Mutations in a nanobody designed against a DUF4783 domain-containing protein

The target was a DUF4783 domain-containing protein from Flavobacterium alkalisoli.

Target sequence: MKKITLLLFLFLGLSSFAQENGVFVVSEGDKKITVVLDTKLPYLELNKPTLLKTYFENIDIKNSSSIARGLRKKEQCGDNCAAWELIIDEKGVVDGYFKITFYYELSGDRENKKMYVSIPVKD

Starting nanobody, numbered sequentially along the chain: QVQLQESGGGLVQAGGSLRLSCAASGSVSSGYPMGWYRQAPGKQREFVAISLETQIFYAGSVKGRFTISRDNAKNTVYLQMNSLEPEDTAVYYCNVDGGRPEYWGQGTQVTVSA

All structures and binding outcomes described here were computed by a model, and none was measured.

Design 1. The mutation R100K exchanged one basic residue for another in the nanobody's CDR3, where the arginine had no stable contact with the target. Predicted binding was essentially unchanged, and the starting nanobody remained the best design so far. The lysine found no steady partner either, which suggests that neither side chain contributed much to the interface.

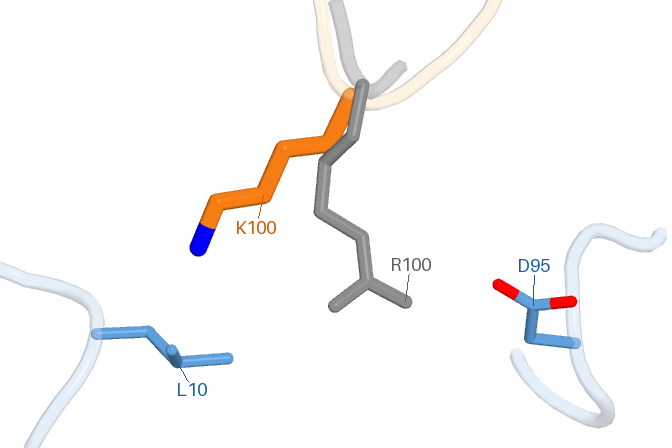
R100K near target L10 and D95, with the old side chain in gray, the new one in orange and target residues in blue. Dashes in these pictures mark polar contacts in a single prediction; the text counts only contacts that most of the models share.

Design 2. In CDR2, Q55 lay against target I67 and hydrogen-bonded to the backbone of target A68 and L71. The mutation Q55I brought a large predicted loss and was dropped. The model could no longer place the nanobody reliably. Isoleucine has no polar group to offer the target backbone, so the missing amide was the likely cause.

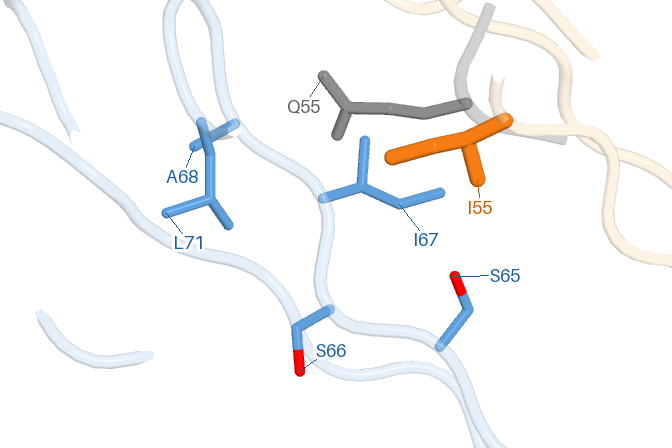
Q55I with target S65, S66, I67, A68 and L71.

Design 3. D97V replaced a CDR3 aspartate that formed salt bridges with target K99 and K114 and a hydrogen bond with target Y103. This design scored far below the starting nanobody and was discarded. No dependable binding arrangement emerged, probably because valine could neither balance the lysines' charge nor accept a hydrogen bond from the tyrosine.

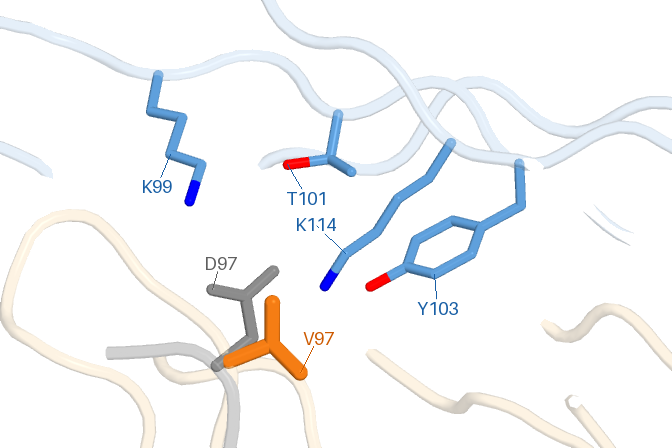
D97V laid onto the earlier design's pose, with target K99, T101, Y103 and K114.

Design 4. G31A added a methyl group in CDR1, where the glycine only grazed target R69. Predicted affinity was higher, and this became the best design so far. A31 rested against target G92, and the backbone of nanobody G98 gained a hydrogen bond to target K99. The nanobody also gave up the S29 hydrogen bond to the target K91 backbone, the F47 contact with target Y103 and the I50 contact with target I67. The methyl may have filled space beside the target helix or steadied the loop.

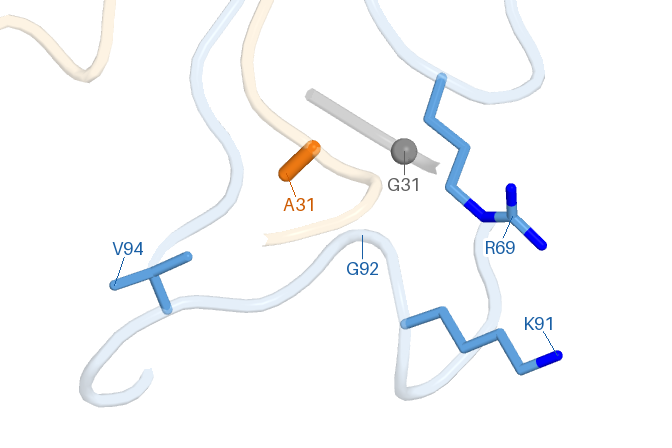
G31A with target R69, K91, G92 and V94.

Design 5. On the G31A background, D97G removed the side chain that hydrogen-bonded to target Y103 and made a close contact and salt bridge with target K114. The backbone of D97 also bonded to target K99. The modelled interaction got much weaker, so the aspartate stayed. Glycine only brushed target K99, although nanobody F47 regained target Y103. As with valine, loss of the carboxylate was a plausible explanation.

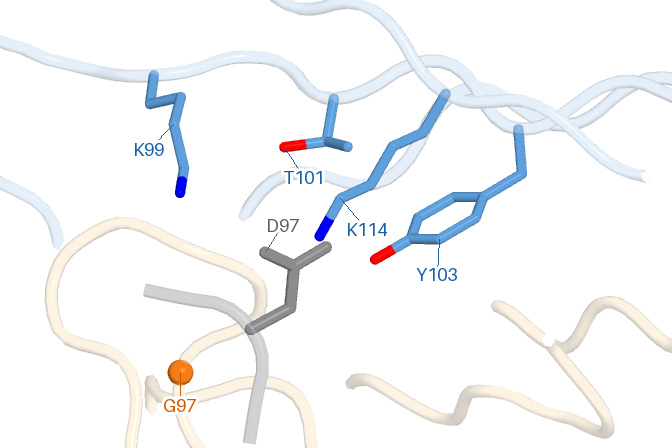
D97G with target K99, T101, Y103 and K114.

Design 6. I50M changed a CDR2 residue that sat against target Y103. Predicted binding was sharply reduced relative to the best design so far, and the mutation was not kept. Methionine still reached the same tyrosine, so the contacts did not explain the result. A flexible, unbranched chain may have fitted less snugly than isoleucine.

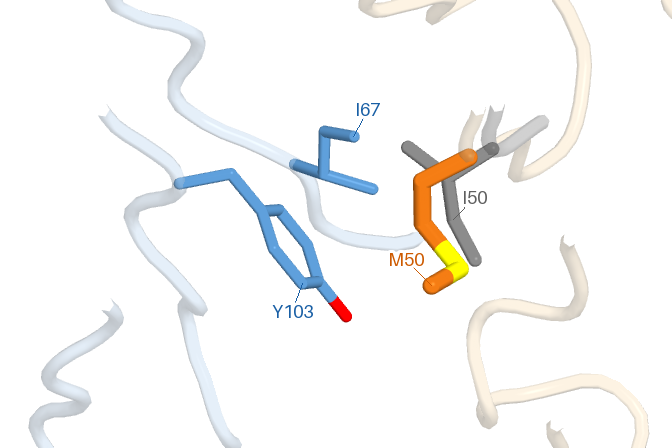
I50M with target I67 and Y103.

Design 7. E53 in CDR2 lay along target R69, formed a salt bridge with it and hydrogen-bonded to the backbone of target G70. With E53A, predicted affinity was much lower, and the glutamate was retained. Alanine made no lasting contact with the target. It was presumably too short to reach this loop, and it offered no charge to pair with the arginine.

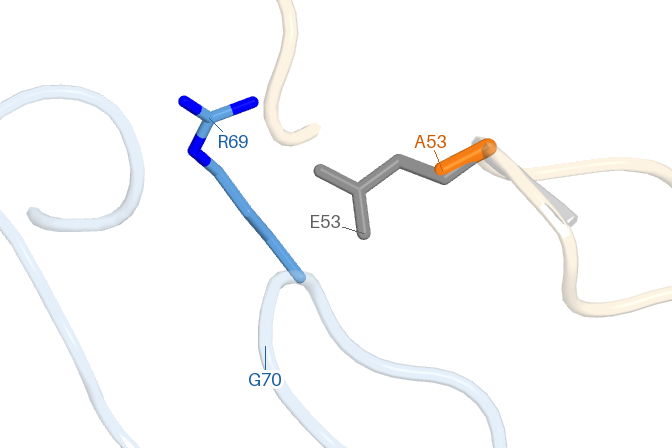
E53A with target R69 and G70.

Design 8. I56T put a polar side chain at a CDR2 position that had only marginal contact with target S65. The result was a predicted gain, making G31A/I56T the best design so far. Threonine was just as peripheral, but nanobody F47 now met target Y103 and the backbone of nanobody G60 bonded to target R110. The benefit was probably indirect, since threonine keeps the branched shape of isoleucine while being better suited to water.

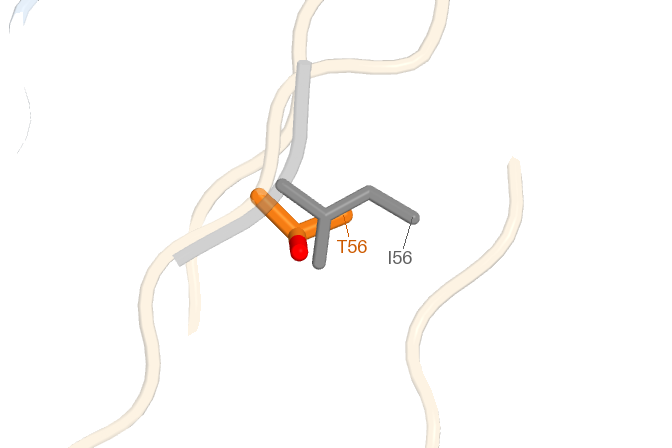
I56T, with no target residue close enough to be drawn.

Design 9. F57L replaced a CDR2 aromatic ring that spread across target N63, S64, S65, Y103 and Y104. The design scored well below G31A/I56T and was set aside. Leucine instead touched target S65, I67, Y103 and L106. Nanobody Y37 and F47 made new contacts with target N112, and D97 bonded to target Y116. However, F47 lost target Y103, E53 lost its bond to target G70, and Q55 left target I67. The smaller side chain apparently could not cover the same surface, and the interface shifted around it.

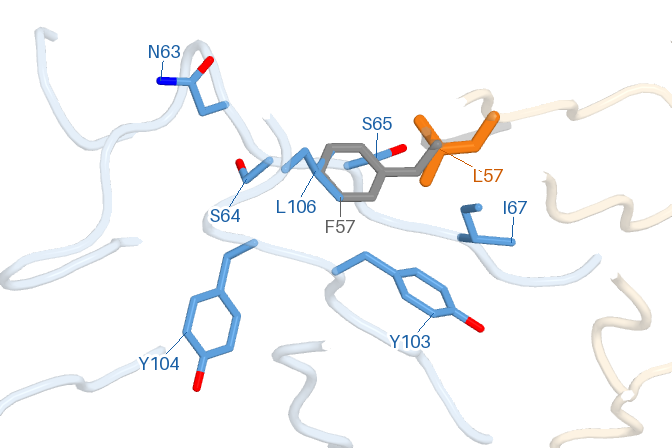
F57L with target N63, S64, S65, I67, Y103, Y104 and L106.

Design 10. I50L exchanged the isoleucine against target Y103 for its isomer. A large predicted loss followed, and the mutation was rejected. The model gave no trustworthy placement of the nanobody. Leucine and methionine are both hydrophobic, but neither branches at the beta carbon, so this position seemed to depend on the particular shape of isoleucine.

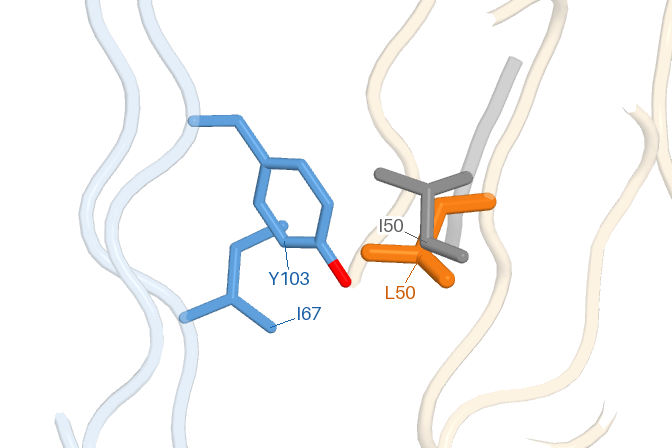
I50L with target I67 and Y103.

Design 11. D97Y introduced an aromatic side chain in place of the aspartate that engaged target K99, Y103 and K114. Predicted binding was greatly reduced, and G31A/I56T remained the best design so far. The tyrosine lay against target T101 and K114, and nanobody Y37 gained a hydrogen bond to that lysine, while nanobody G60 lost its bond to target R110. Valine, glycine and tyrosine differ widely in size, which pointed to the missing negative charge as their common problem.

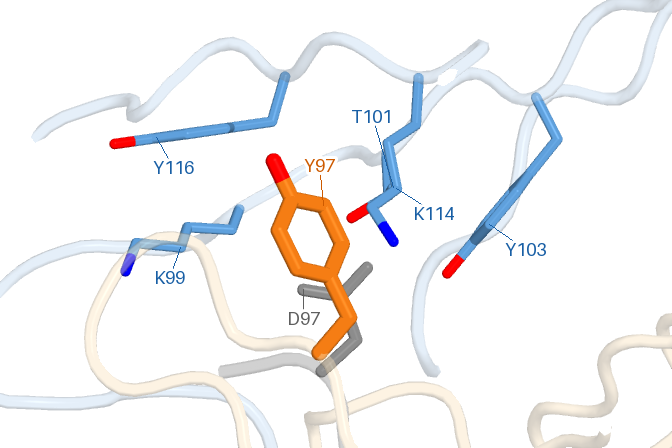
D97Y with target K99, T101, Y103, K114 and Y116.

Design 12. E102D shortened a CDR3 side chain that formed a salt bridge with target K114. The modelled interaction got weaker, so the glutamate was kept. Aspartate preserved the salt bridge, but the bond from nanobody G60 to target R110 disappeared. Reaching the lysine with a shorter side chain may have required a less favorable seating of the nanobody.

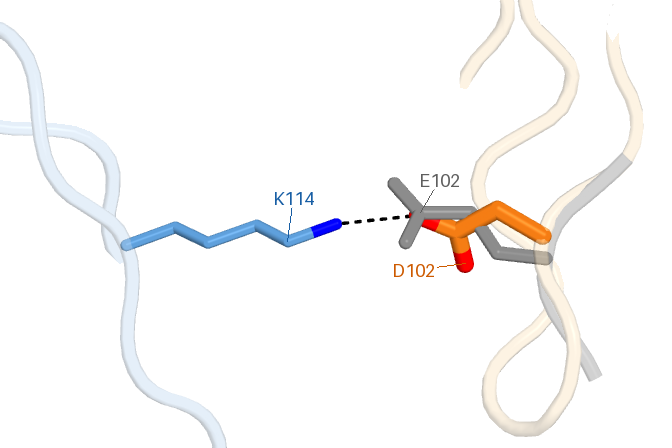
E102D with target K114.

Design 13. In CDR1, Y32 rested on target V94. The Y32H design scored far below the best design so far and was not carried forward. Histidine hardly reached the valine. Nanobody A31 moved from target G92 to target R69, and nanobody G60 lost its backbone bond to target E105. The smaller, more polar ring was probably a poor partner for valine and held CDR1 in place less well.

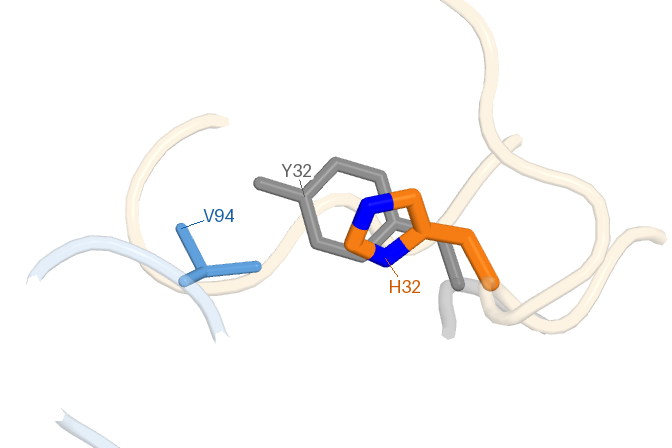
Y32H with target V94.

Design 14. F57I placed a beta-branched side chain where phenylalanine covered target N63, S64, S65, Y103 and Y104. Predicted affinity was lower, and the mutation was dropped. Isoleucine contacted target S65, I67 and Y103. Nanobody F47 traded target Y103 for L106, and nanobody G60 lost its bonds to target E105 and R110. Like leucine, isoleucine missed target N63, S64 and Y104, consistent with a need for a broad, flat ring.

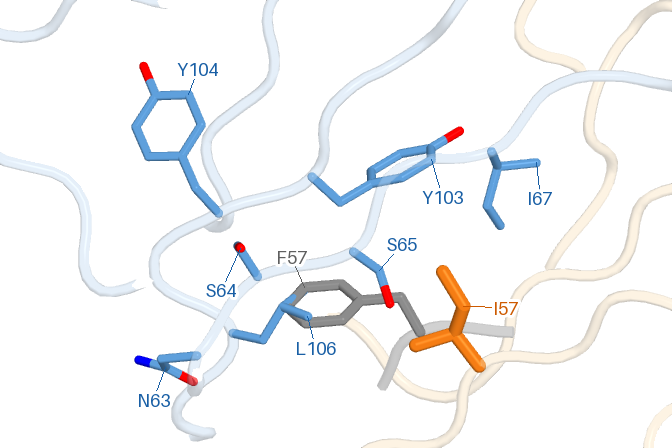
F57I with target N63, S64, S65, I67, Y103, Y104 and L106.

Design 15. P33L altered a CDR1 proline that lay against target Y103 in the best design so far. The outcome was a large predicted loss, and the proline stayed. Leucine touched target I67 and T101 instead, while nanobody A31, Y32 and E53 lost their packing with target G92, V94 and R69, respectively. Extra bulk, or removal of proline's backbone constraint, may have displaced CDR1.

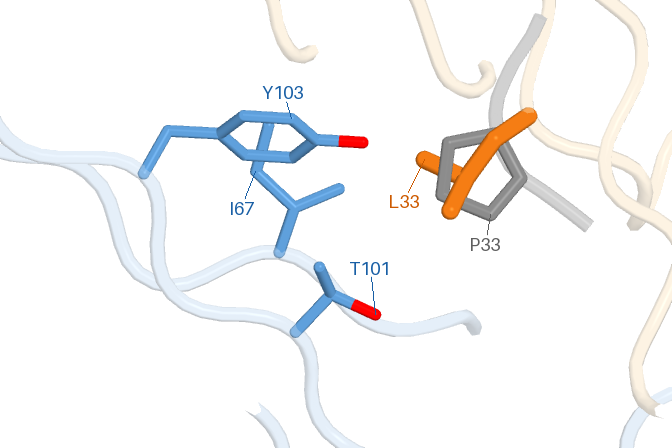
P33L with target I67, T101 and Y103.

Design 16. L52K introduced a positive charge in CDR2, where leucine nestled against target I67, A68 and R69. This design scored far below G31A/I56T and was discarded. Its position on the target could not be predicted with confidence. Lysine was probably unsuitable both for the nonpolar contacts and for a site next to the target's positively charged arginine.

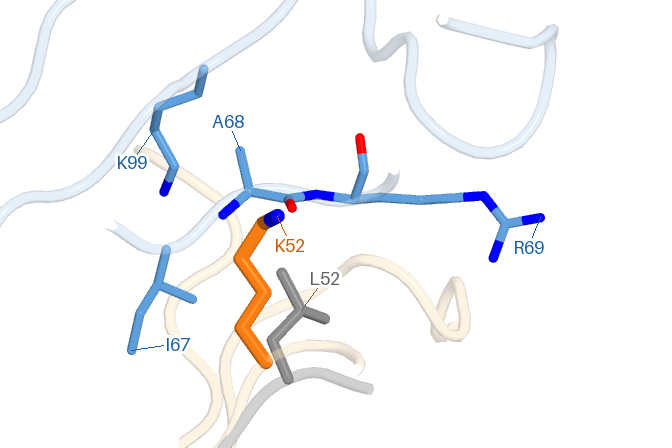
L52K laid onto the earlier design's pose, with target I67, A68, R69 and K99.

Design 17. T56A trimmed the CDR2 threonine that only skimmed target S65. Predicted binding was reduced, so the threonine was retained. Alanine kept the same faint contact, but nanobody F47 no longer met target Y103. Direct contacts did not distinguish the residues tried here. Threonine alone combined a hydroxyl with beta branching, which may have supported the local conformation.

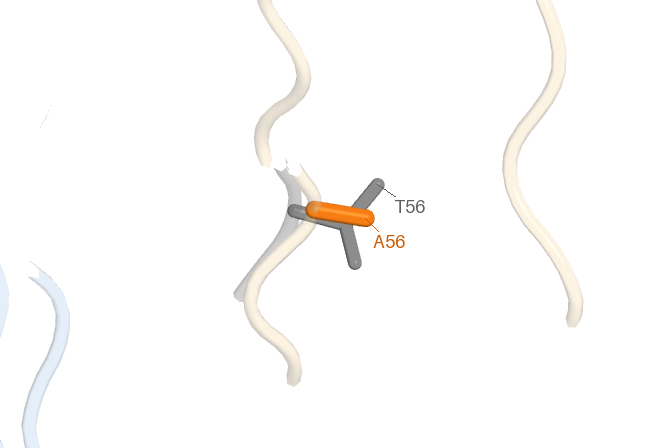
T56A, with no target residue close enough to be drawn.

Design 18. G99F added a large aromatic side chain in CDR3, where the glycine lay at the edge of contact with target K99 and Y116. The modelled interaction got stronger, and the mutation was kept. Phenylalanine fitted against both residues. Its ring probably used previously empty space, covering the tyrosine and the nonpolar stem of the lysine.

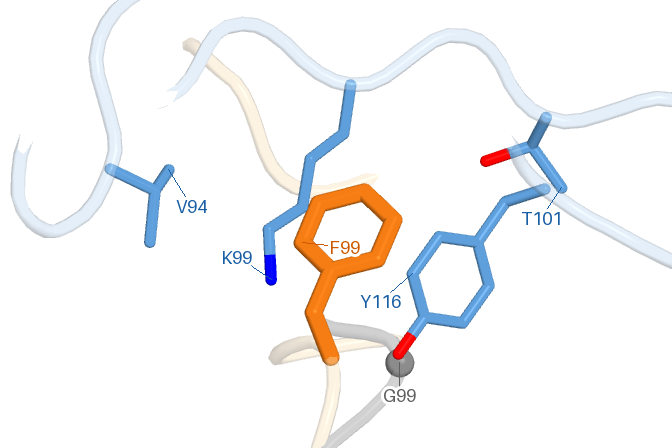
G99F with target V94, K99, T101 and Y116.

The best design overall was G31A/I56T/G99F. It had a confidently modelled interface and a large predicted gain over the starting nanobody.

Final sequence: QVQLQESGGGLVQAGGSLRLSCAASGSVSSAYPMGWYRQAPGKQREFVAISLETQTFYAGSVKGRFTISRDNAKNTVYLQMNSLEPEDTAVYYCNVDGFRPEYWGQGTQVTVSA

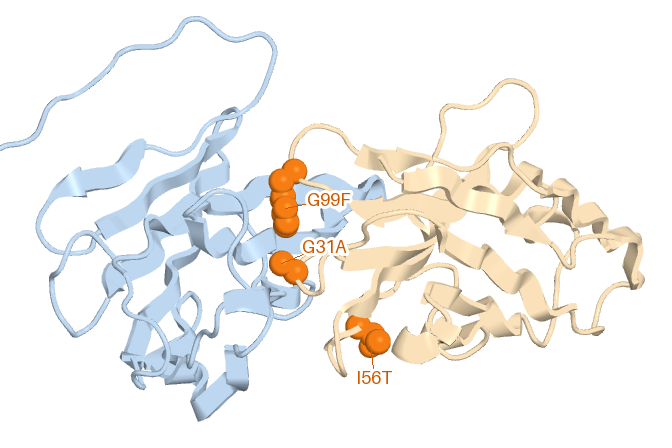
The final complex, with the target in pale blue, the nanobody in pale orange and side chains that differ from the start as orange spheres.

The predictions favored closely fitted hydrophobic side chains over the target's strands. These were phenylalanine at nanobody position 57, spanning target N63 to S65, Y103 and Y104, isoleucine at 50 against target Y103, and leucine at 52 against target I67 and A68. Nanobody F47 also contacted target Y103 and N112, but was never varied. In CDR1, the preferred residues were alanine at 31 beside target G92, tyrosine at 32 on target V94, and proline at 33. In CDR3, phenylalanine at 99 extended the packing onto target K99 and Y116.

Around this surface, the predictions favored acidic partners for the target's basic residues: nanobody E53 for target R69, and nanobody D97 and E102 for target K114. They also favored glutamine at nanobody position 55, which bonded to the target A68 backbone, and threonine at the peripheral position 56. Position 100 accepted either arginine or lysine.

The changes to avoid, according to the predictions, were removing the charge at nanobody position 53 or 97, removing the amide at 55, placing lysine at 52 and replacing the proline at 33 with leucine. Even conservative substitutions at 32, 50, 57 and 102 lowered predicted affinity. The predicted gains all came from positions that initially made little contact, while the established contacts were best left as they were.